A nanobody against a Mov34/MPN/PAD-1 family protein

The target is a Mov34/MPN/PAD-1 family protein from an uncultured bacterium. All structures and binding outcomes here are computed predictions, not experimental measurements.

Target sequence: MEIEREVYRQIVGEANGAAPLECSGYLAGVGKKITHAYPMKNMDQSRVHFSLDPGEQFATIKKIRKEKLKVLAVYHSHPETPARPSEEDIRLAYDSEISYVIVSLCGEREAVRSYQIHNGQATPEELTIL

Starting nanobody: QVQLQESGGGLVQAGGSLRLSCAASAAGVRLAFMGWYRQAPGKERAAAAAAVGDRPIYAADSVKGRFTISRDNAKNTVYLQMNSLKPEDTAVYYCAAGRNYYIVPEYWGQGTQVTVSS

A model of the two together, with the target as the first chain:
């Protein structure tokens, strides 16, 4: 998975701006290259999982398709925990081909990690900043 | 294969109540969430309420305190209790479900009409 540097900076900026609350949204692009971020309101203020606004989600995916892009990942931030999916993140992400990108602010600097989640197991995925 | 069947729609006077039901035929498929979407005339389909397991996780601001979602996981059935109905609640109500909450619902019902007269 590749991500454009400006998109990388955008999602890190969103995470810092929303802290201590989680931010979230979709990452879209072509092939395995992320070229756009679509921020969405996190409806759940829990620090252990996040929830997208289902109405905003529907409209956002329609917009992405209209722009000839694909949803490549869902992203959210961990203001106080490492860039690893929680048990709840894994449970809610079951059986999908999209990636799960986590922006962690818990260390001295941000950490951004990408995962595939299949059959209740999270596997790290390489994320290359262009 | 998952199929969703809505029931309980109809015509009701403002201030009245309706209870919608949605049964899922989902042999061998675990549904992470179920919810209710609605489409008013001339508007985009929008989420009204949703649940993960038996826990409500979402209610639109326009329906908070009036609509209650509940789910019977043993029967793969979700309910929407609609109280204090307003003419603005007039819409086609769609049951939706999915295995992955973080993307659009994978499965949709045919919809049931709710009409609230003044």
């Amino acid at each position: 998975m590749e991500i454009e540097r400006e998109v990388y900076r955008q999602i890190v900026g969103e995470a810092n701006g929303a802290a201590p609350l989680e931010c979230s949204g979709y990452l879209a692009g072509v092939g395995k290259k992320i070229t756009h971020a679509y921020p969405m309101k996190n409806m759940d203020q829990s620090r252990v999982h996040f929830s997208l606004d289902p109405g905003e989600q529907f409209a956002t995916i329609k917009k992405i398709r209209k722009e000839k892009l694909k949803v490549l990942a869902v992203y959210h931030s961990h203001p106080e925990t490492p860039a690893r999916p929680s048990e709840e993140d894994i449970r809610l992400a079951y059986d999908s081909e999209i990636s799960y990108v986590i922006v962690s602010l818990c260390g001295e600097r941000e950490a951004v990690r990408s995962y595939q989640i299949h059959n209740g197991q999270a596997t790290p995925e390489e994320l290359t900043i262009l | 294969q998952v199929q969703l069947q809505e029931s309980g729609g109809g015509l009701v006077q403002a201030g009245g109540s309706l209870r919608l039901s949605c049964a899922a035929s989902a042999a061998g498929v675990r549904l992470a969430f179920m919810g209710w979407y609605r489409q008013a005339p001339g508007k985009e389909r929008a989420a009204a309420a949703a649940a993960v397991g038996d826990r409500p996780i979402y209610a639109a601001d326009s329906v908070k305190g009036r609509f209650t979602i509940s789910r019977d996981n043993a029967k793969n059935t979700v309910y929407l209790q609609m109280n204090s109905l307003k003419p603005e609640d007039t819409a086609v109500y769609y049951c939706a479900a999915g295995r992955n909450y973080y993307i659009v619902p994978e499965y949709w019902g045919q919809g049931t009409q709710v009409t609230v007269s003044s």

Numbering runs sequentially along each chain, not by an antibody scheme. The binder's CDR3 loop lays Asn100, Tyr101 and Tyr102 against a largely hydrophobic patch that includes target Phe50, Val74, Leu92, Ala93 and Tyr100. Its framework meets the target helix bearing Pro54, Phe58 and Lys62, while CDR2 adds further contacts. Each trial modifies the best design so far, called the reference, and is compared with it.

1. The binder receives proline in place of Val52, threonine in place of Arg55, tryptophan in place of Tyr101 and leucine in place of Tyr102. Val52 and both tyrosines touch target Leu92, and Arg55 pairs with target Glu88. Predicted binding is weaker, and no reliable pose emerges. With two loops altered together, the loss cannot be assigned to one substitution.

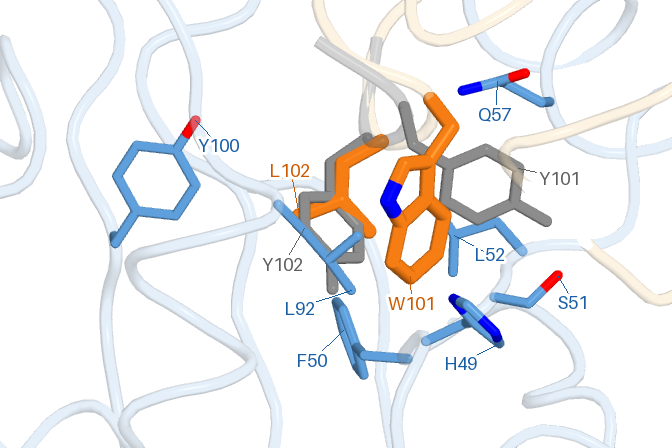
Leucine at 102 and tryptophan at 101 near target Phe50, Leu92 and Tyr100, with old side chains gray, new ones orange and target residues blue. These views use one predicted model apiece and draw its polar contacts as dashes; the text follows the consensus of the predictions, so the two can differ.

2. CDR3 takes aspartate in place of Asn100 and glutamate in place of Tyr102. The asparagine hydrogen-bonds to target Tyr100 and the backbone of Ala93; the tyrosine lies in the hydrophobic patch. Predicted affinity is much lower, and the binder's placement becomes uncertain. Stripping water from two carboxylates against a mostly nonpolar surface is a plausible cost.

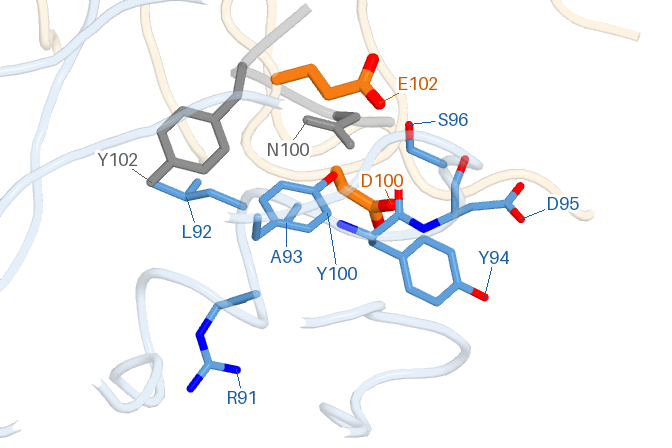
Glutamate at 102 and aspartate at 100, laid onto the earlier pose, near target Leu92, Ala93 and Tyr100.

3. This trial puts phenylalanine in place of Tyr58 in CDR2, with lysine in place of Arg99, asparagine in place of Ile103 and tryptophan in place of Val104 in CDR3. On the target, Tyr58 touches Met43 and Pro54, Arg99 pairs with Asp95, Ile103 meets Ile98, and Val104 contacts Gln57, Phe58 and Ile61. Predicted binding is essentially unchanged. The salt bridge goes and the asparagine only grazes the surface, but both new rings rest on target Pro54, so gains and losses may cancel.

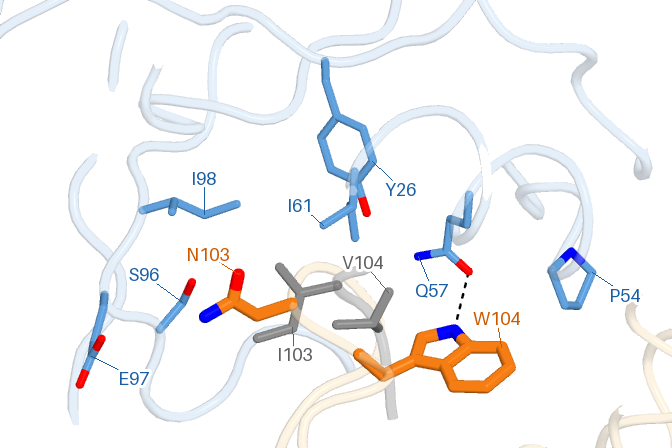
Tryptophan at 104 and asparagine at 103 with target Pro54, Gln57, Ile61 and Ile98.

4. The substitutions are glutamine in place of Arg55, the partner of target Glu88, and isoleucine in place of Asn100, which bonds to target Ala93 and Tyr100. The pair is computed to be strongly unfavorable and yields no dependable pose. Glutamine has no charge and isoleucine's side chain cannot hydrogen-bond; either could contribute.

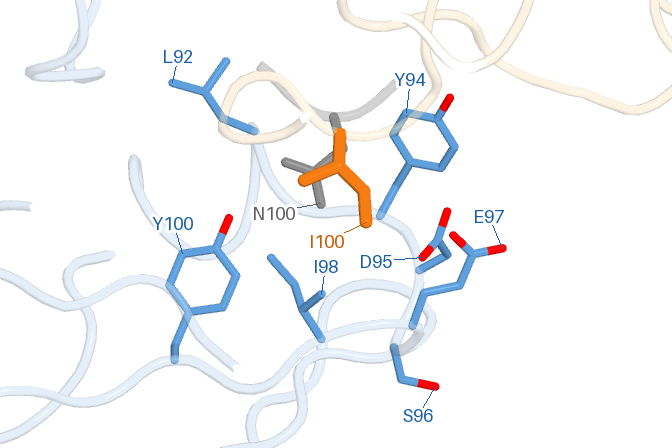
Isoleucine at 100 near target Leu92, Asp95, Ser96 and Tyr100.

5. The binder carries asparagine in place of Arg99, which forms a salt bridge with target Asp95. Predicted affinity stays about level. Asparagine still rests against Asp95 without the charge pairing, suggesting that the bridge is worth little, as is common where water competes for both partners.

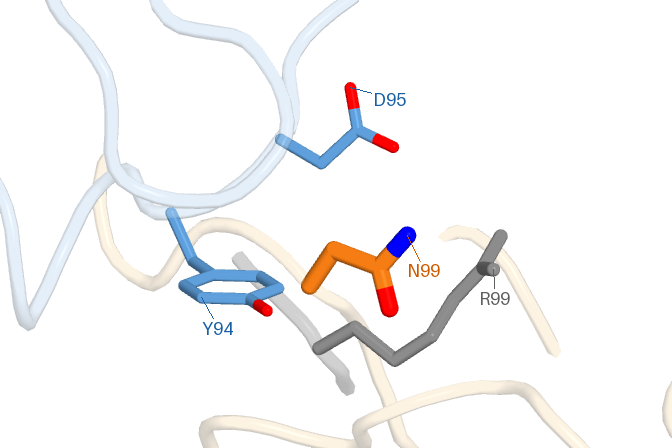
Asparagine at 99 beside target Tyr94 and Asp95.

6. Histidine stands in place of Asn100, whose amide contacts target Ala93 and Tyr100. The variant is inferior by the score, and its position on the target is unresolved. Histidine can also hydrogen-bond, so polarity alone seems insufficient: the site probably needs asparagine's compact size and geometry.

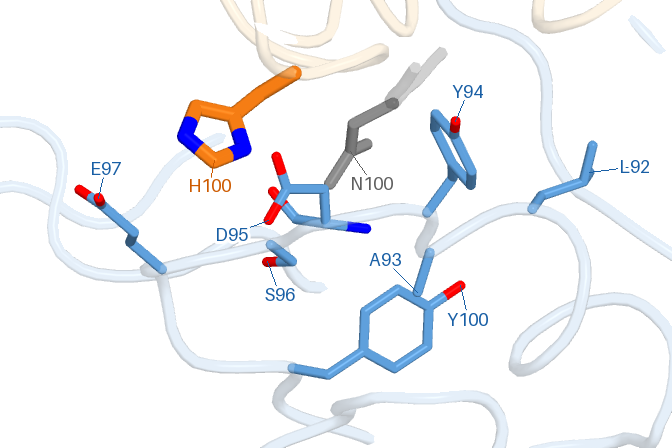
Histidine at 100 near target Ala93, Asp95, Ser96 and Tyr100.

7. CDR3 has serine in place of Tyr102, whose ring packs against target Phe50, Val74, Leu92, Ala93 and Tyr100. Predicted binding is weaker, with no trustworthy pose. A small polar side chain presumably leaves this hydrophobic pocket unfilled.

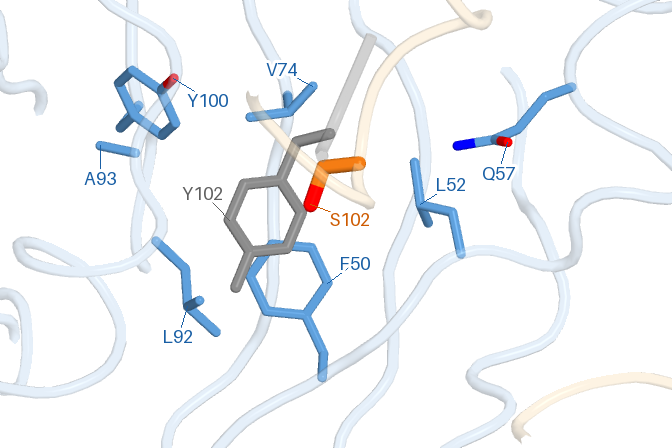
Serine at 102 with target Phe50, Val74, Leu92 and Tyr100.

8. Lysine is tried alone in place of Arg99, the binder's partner for target Asp95. The substitution is computed to be neutral. Despite keeping the charge, lysine makes no lasting contact, and binder Asn100 loses its hydrogen bond to target Tyr100. Neither interaction appears essential.

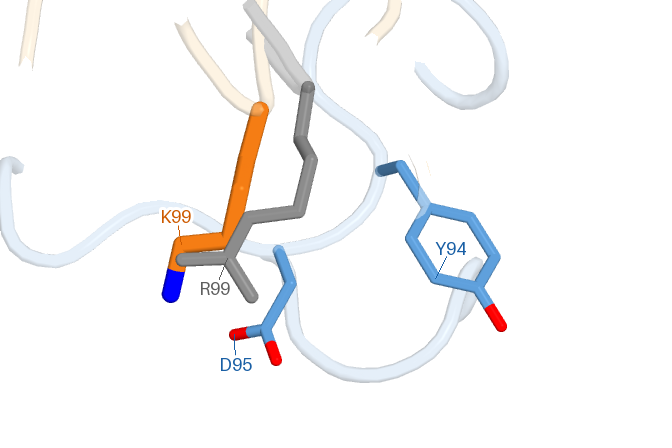
Lysine at 99 with target Tyr94 and Asp95.

9. The loop receives proline in place of Asn100 and phenylalanine in place of Tyr102, both of which touch target Ala93 and Tyr100. Predicted affinity falls sharply, and no pose can be assigned with confidence. Phenylalanine preserves the ring, whereas proline removes the amide and constrains the backbone. Proline is thus the likelier cause, though it is not tested alone.

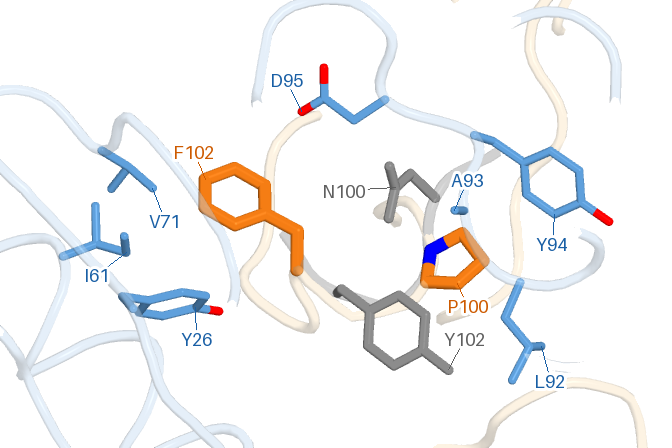
Phenylalanine at 102 and proline at 100 near target Tyr26, Leu92 and Ala93.

10. This trial combines asparagine in place of Arg30, a CDR1 residue that brushes target Tyr94, with serine in place of Arg99, which pairs with target Asp95. By the score, the variant is on a par with the reference. Asn30 packs against Tyr94, Ser99 makes only glancing contact, and binder Tyr58 gains a hydrogen bond to target Asp53. Position 99 again seems permissive.

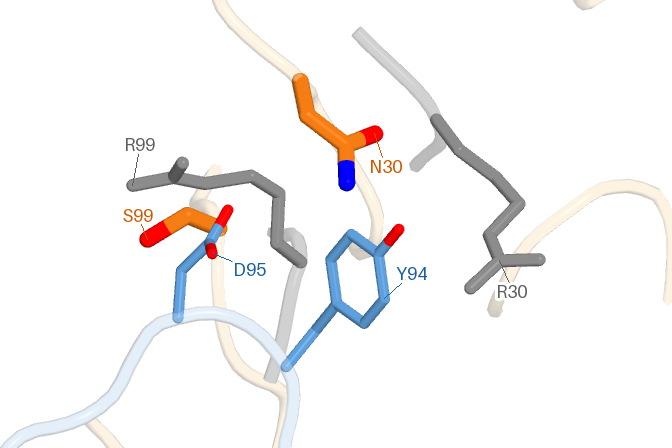
Serine at 99 and asparagine at 30 beside target Tyr94 and Asp95.

11. The binder takes glutamate in place of Tyr101. This tyrosine packs on target Ser51 and Leu92, hydrogen-bonds to the backbone of Leu52, and bonds backbone to backbone with Leu92. Predicted binding is weaker, and the model settles on no clear pose. A carboxylate may be poorly accommodated among leucines and backbone carbonyls.

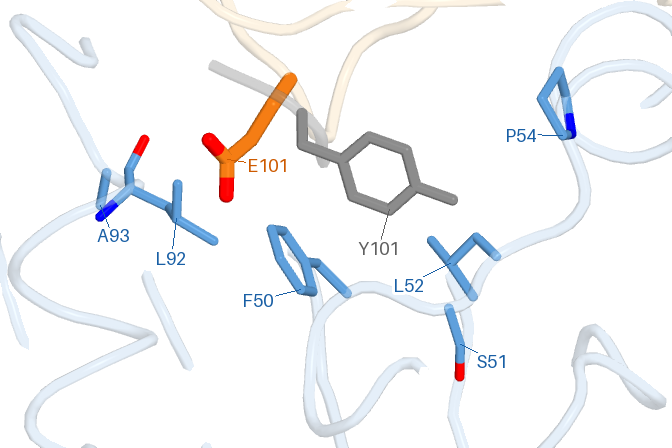
Glutamate at 101 near target Ser51, Leu52 and Leu92.

12. The same site takes serine in place of Tyr101, removing the ring that lies against target Ser51 and Leu92. Predicted affinity is about the same. The tyrosine's contacts go, while the serine's backbone hydrogen-bonds to target Gln57. The ring is apparently dispensable, which suggests that glutamate's difficulty lies in its charge. The starting design remains the reference.

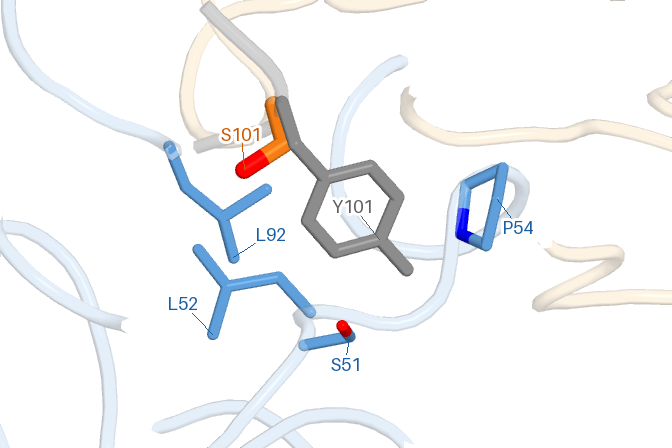
Serine at 101 with target Ser51, Leu52, Pro54 and Leu92.

13. The substitutions are proline in place of Tyr58, which touches target Met43 and Pro54, and aspartate in place of Pro105, a CDR3 residue with no steady contact. Predicted binding is much stronger, and both are carried forward. Asp105 packs against target Phe58 and forms a salt bridge with Arg65. Pro58 keeps the Met43 contact, while binder Phe33, Tyr37 and Ala50 now meet target Pro54. The new charge pair and a closer fit to the helix may both contribute.

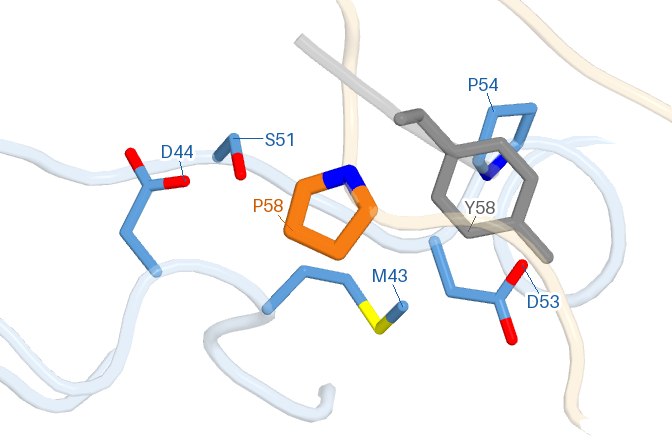
Proline at 58 with target Met43, Asp53 and Pro54.

14. The binder now has isoleucine in place of Tyr102, which in this reference touches target Phe50, Val74, Ala93, Ile98 and Tyr100 and hydrogen-bonds to the last. Predicted affinity is higher, and this variant becomes the reference. Ile102 retains a backbone hydrogen bond to target Tyr26 and packs on Tyr26, Val74, Ile98 and Tyr100, although binder Tyr101 lets go of target Ser51 and Leu52. Set beside serine, this suggests that the pocket needs hydrophobic bulk but not necessarily a ring.

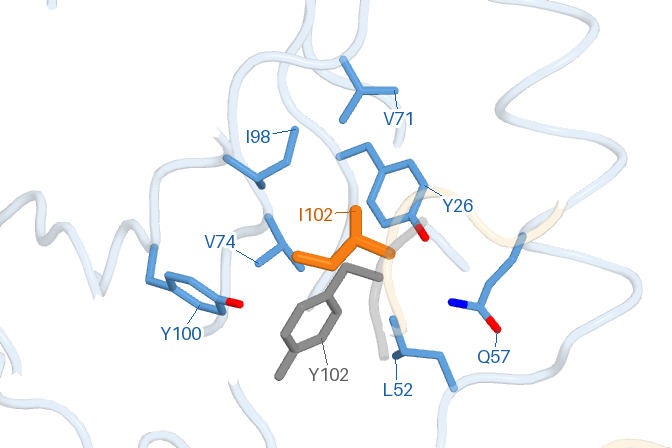
Isoleucine at 102 among target Tyr26, Val74, Ile98 and Tyr100.

15. This trial places asparagine in place of Ala32 in CDR1, phenylalanine in place of Tyr101, tyrosine in place of Ile102 and isoleucine in place of Val104. On the target, Ala32 touches Tyr94, Tyr101 packs on Leu92 and Tyr100, Ile102 fills the pocket, and Val104 meets Gln57. The combination is computed to be unfavorable. Tyr102 reoccupies the pocket and Ile104 reaches more of the helix, but Asn32 only skims Tyr94, and binder Tyr37 and Ala47 lose target Pro54. A loosened framework contact is one possible explanation.

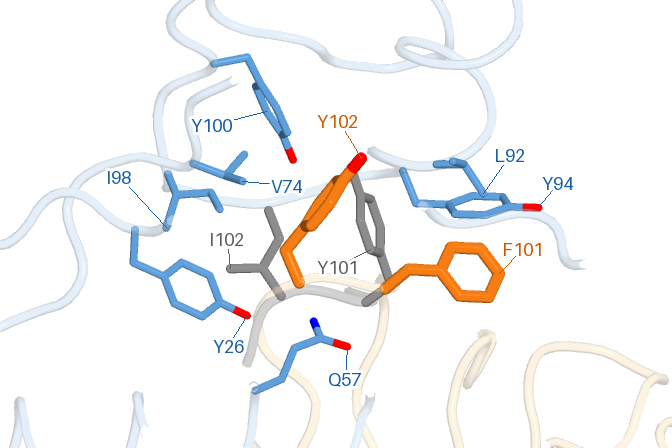
Tyrosine at 102 and phenylalanine at 101 with target Tyr26, Val74, Leu92 and Tyr100.

16. Asparagine is put in place of Asp105, which lies against target Phe58 and pairs with Arg65. Predicted binding is far weaker. Asn105 loses the salt bridge and scarcely reaches Phe58. Because the two side chains are nearly the same shape, the charge is probably decisive, which supports a major role for Asp105 in trial 13.

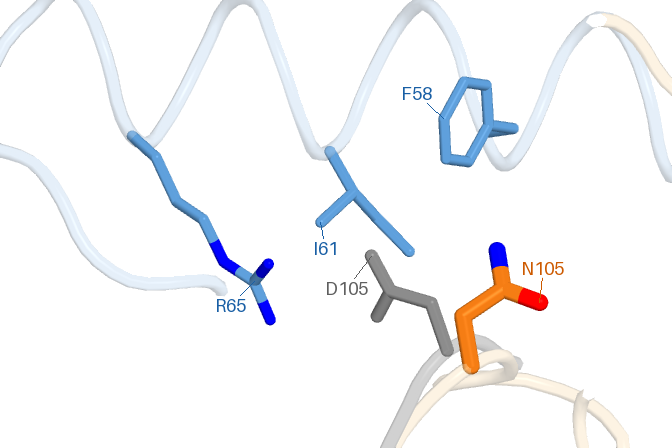
Asparagine at 105 with target Phe58, Ile61 and Arg65.

17. CDR1 takes glutamine in place of Arg30 and isoleucine in place of Phe33, while CDR3 takes tyrosine in place of Ile102 and proline in place of Val104. The old residues touch target Tyr94, Pro54, the pocket and Gln57, respectively. The variant is superior by the score, and all four substitutions are kept. The pose shifts: Pro104 packs on target Gln57 and Ile61, Tyr102 reaches Phe50 and Leu52, and the backbones of binder Arg45 and Ala60 hydrogen-bond to target Lys62 and Asp53. Gln30 and Ile33 make only faint contact. The gain may reflect the new seating as a whole, and does not show that tyrosine itself surpasses isoleucine.

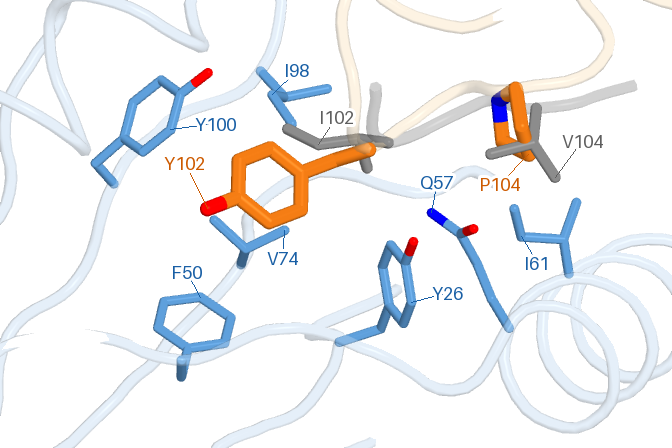
Tyrosine at 102 and proline at 104 with target Phe50, Gln57, Ile61 and Val74.

18. The binder receives isoleucine in place of Ala32 and glycine in place of Asp54 in CDR2; neither old residue steadily touches the target in this reference. Predicted affinity is higher, and both are retained. Ile32 packs on target Tyr94, to which binder Gln30 now hydrogen-bonds. Binder Arg99 gains a salt bridge with target Glu97, while Arg55 loses one with target Asp44. Covering the Tyr94 ring is a likely benefit, though Gly54, still out of contact, could act through loop flexibility or the removal of a charge.

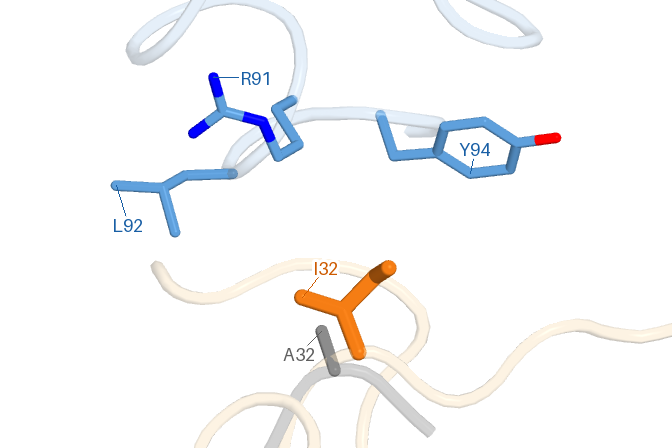
Isoleucine at 32 with target Arg91, Leu92 and Tyr94.

The design from trial 18 is the best overall. Its predicted binding is much stronger than that of the starting design, and its interface is modelled with confidence. It differs from the start by Gln30, Ile32, Ile33, Gly54, Pro58, Pro104 and Asp105.

Final nanobody: QVQLQESGGGLVQAGGSLRLSCAASAAGVQLIIMGWYRQAPGKERAAAAAAVGGRPIPAADSVKGRFTISRDNAKNTVYLQMNSLKPEDTAVYYCAAGRNYYIPDEYWGQGTQVTVSS

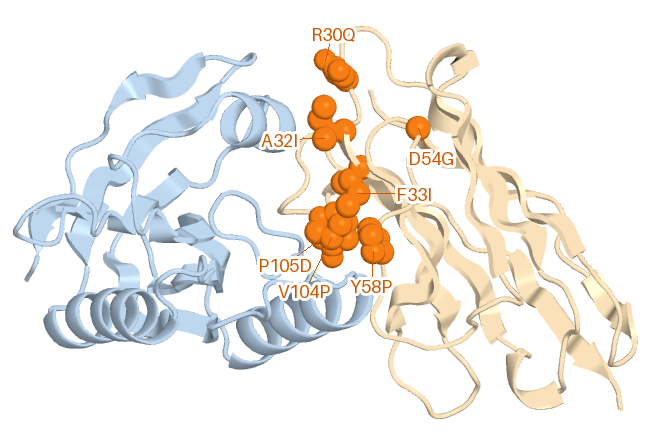
The final complex, with the target pale blue, the binder pale orange and side chains that differ from the start as orange spheres.

For this target, the predictions favor an interface carried by CDR3, with the framework resting on target Pro54 and Phe58. Binder position 105 calls for a negative charge facing target Arg65. Position 102 needs a substantial hydrophobic side chain, tyrosine or isoleucine, in the pocket around target Val74 and Tyr100. Position 100 is best left as asparagine, whose small amide can hydrogen-bond along the target loop from Ala93 to Ser96; every variant that replaces it fares worse, although only histidine is tested alone. Proline at 104 against the helix and isoleucine at 32 against target Tyr94 are favored too, but only as parts of combined changes.

Position 99 accepts a range of polar residues, and position 101 accepts serine as well as tyrosine. The predictions advise against glutamate at 101, a small polar residue at 102, histidine at 100 and neutralizing the charge at 105.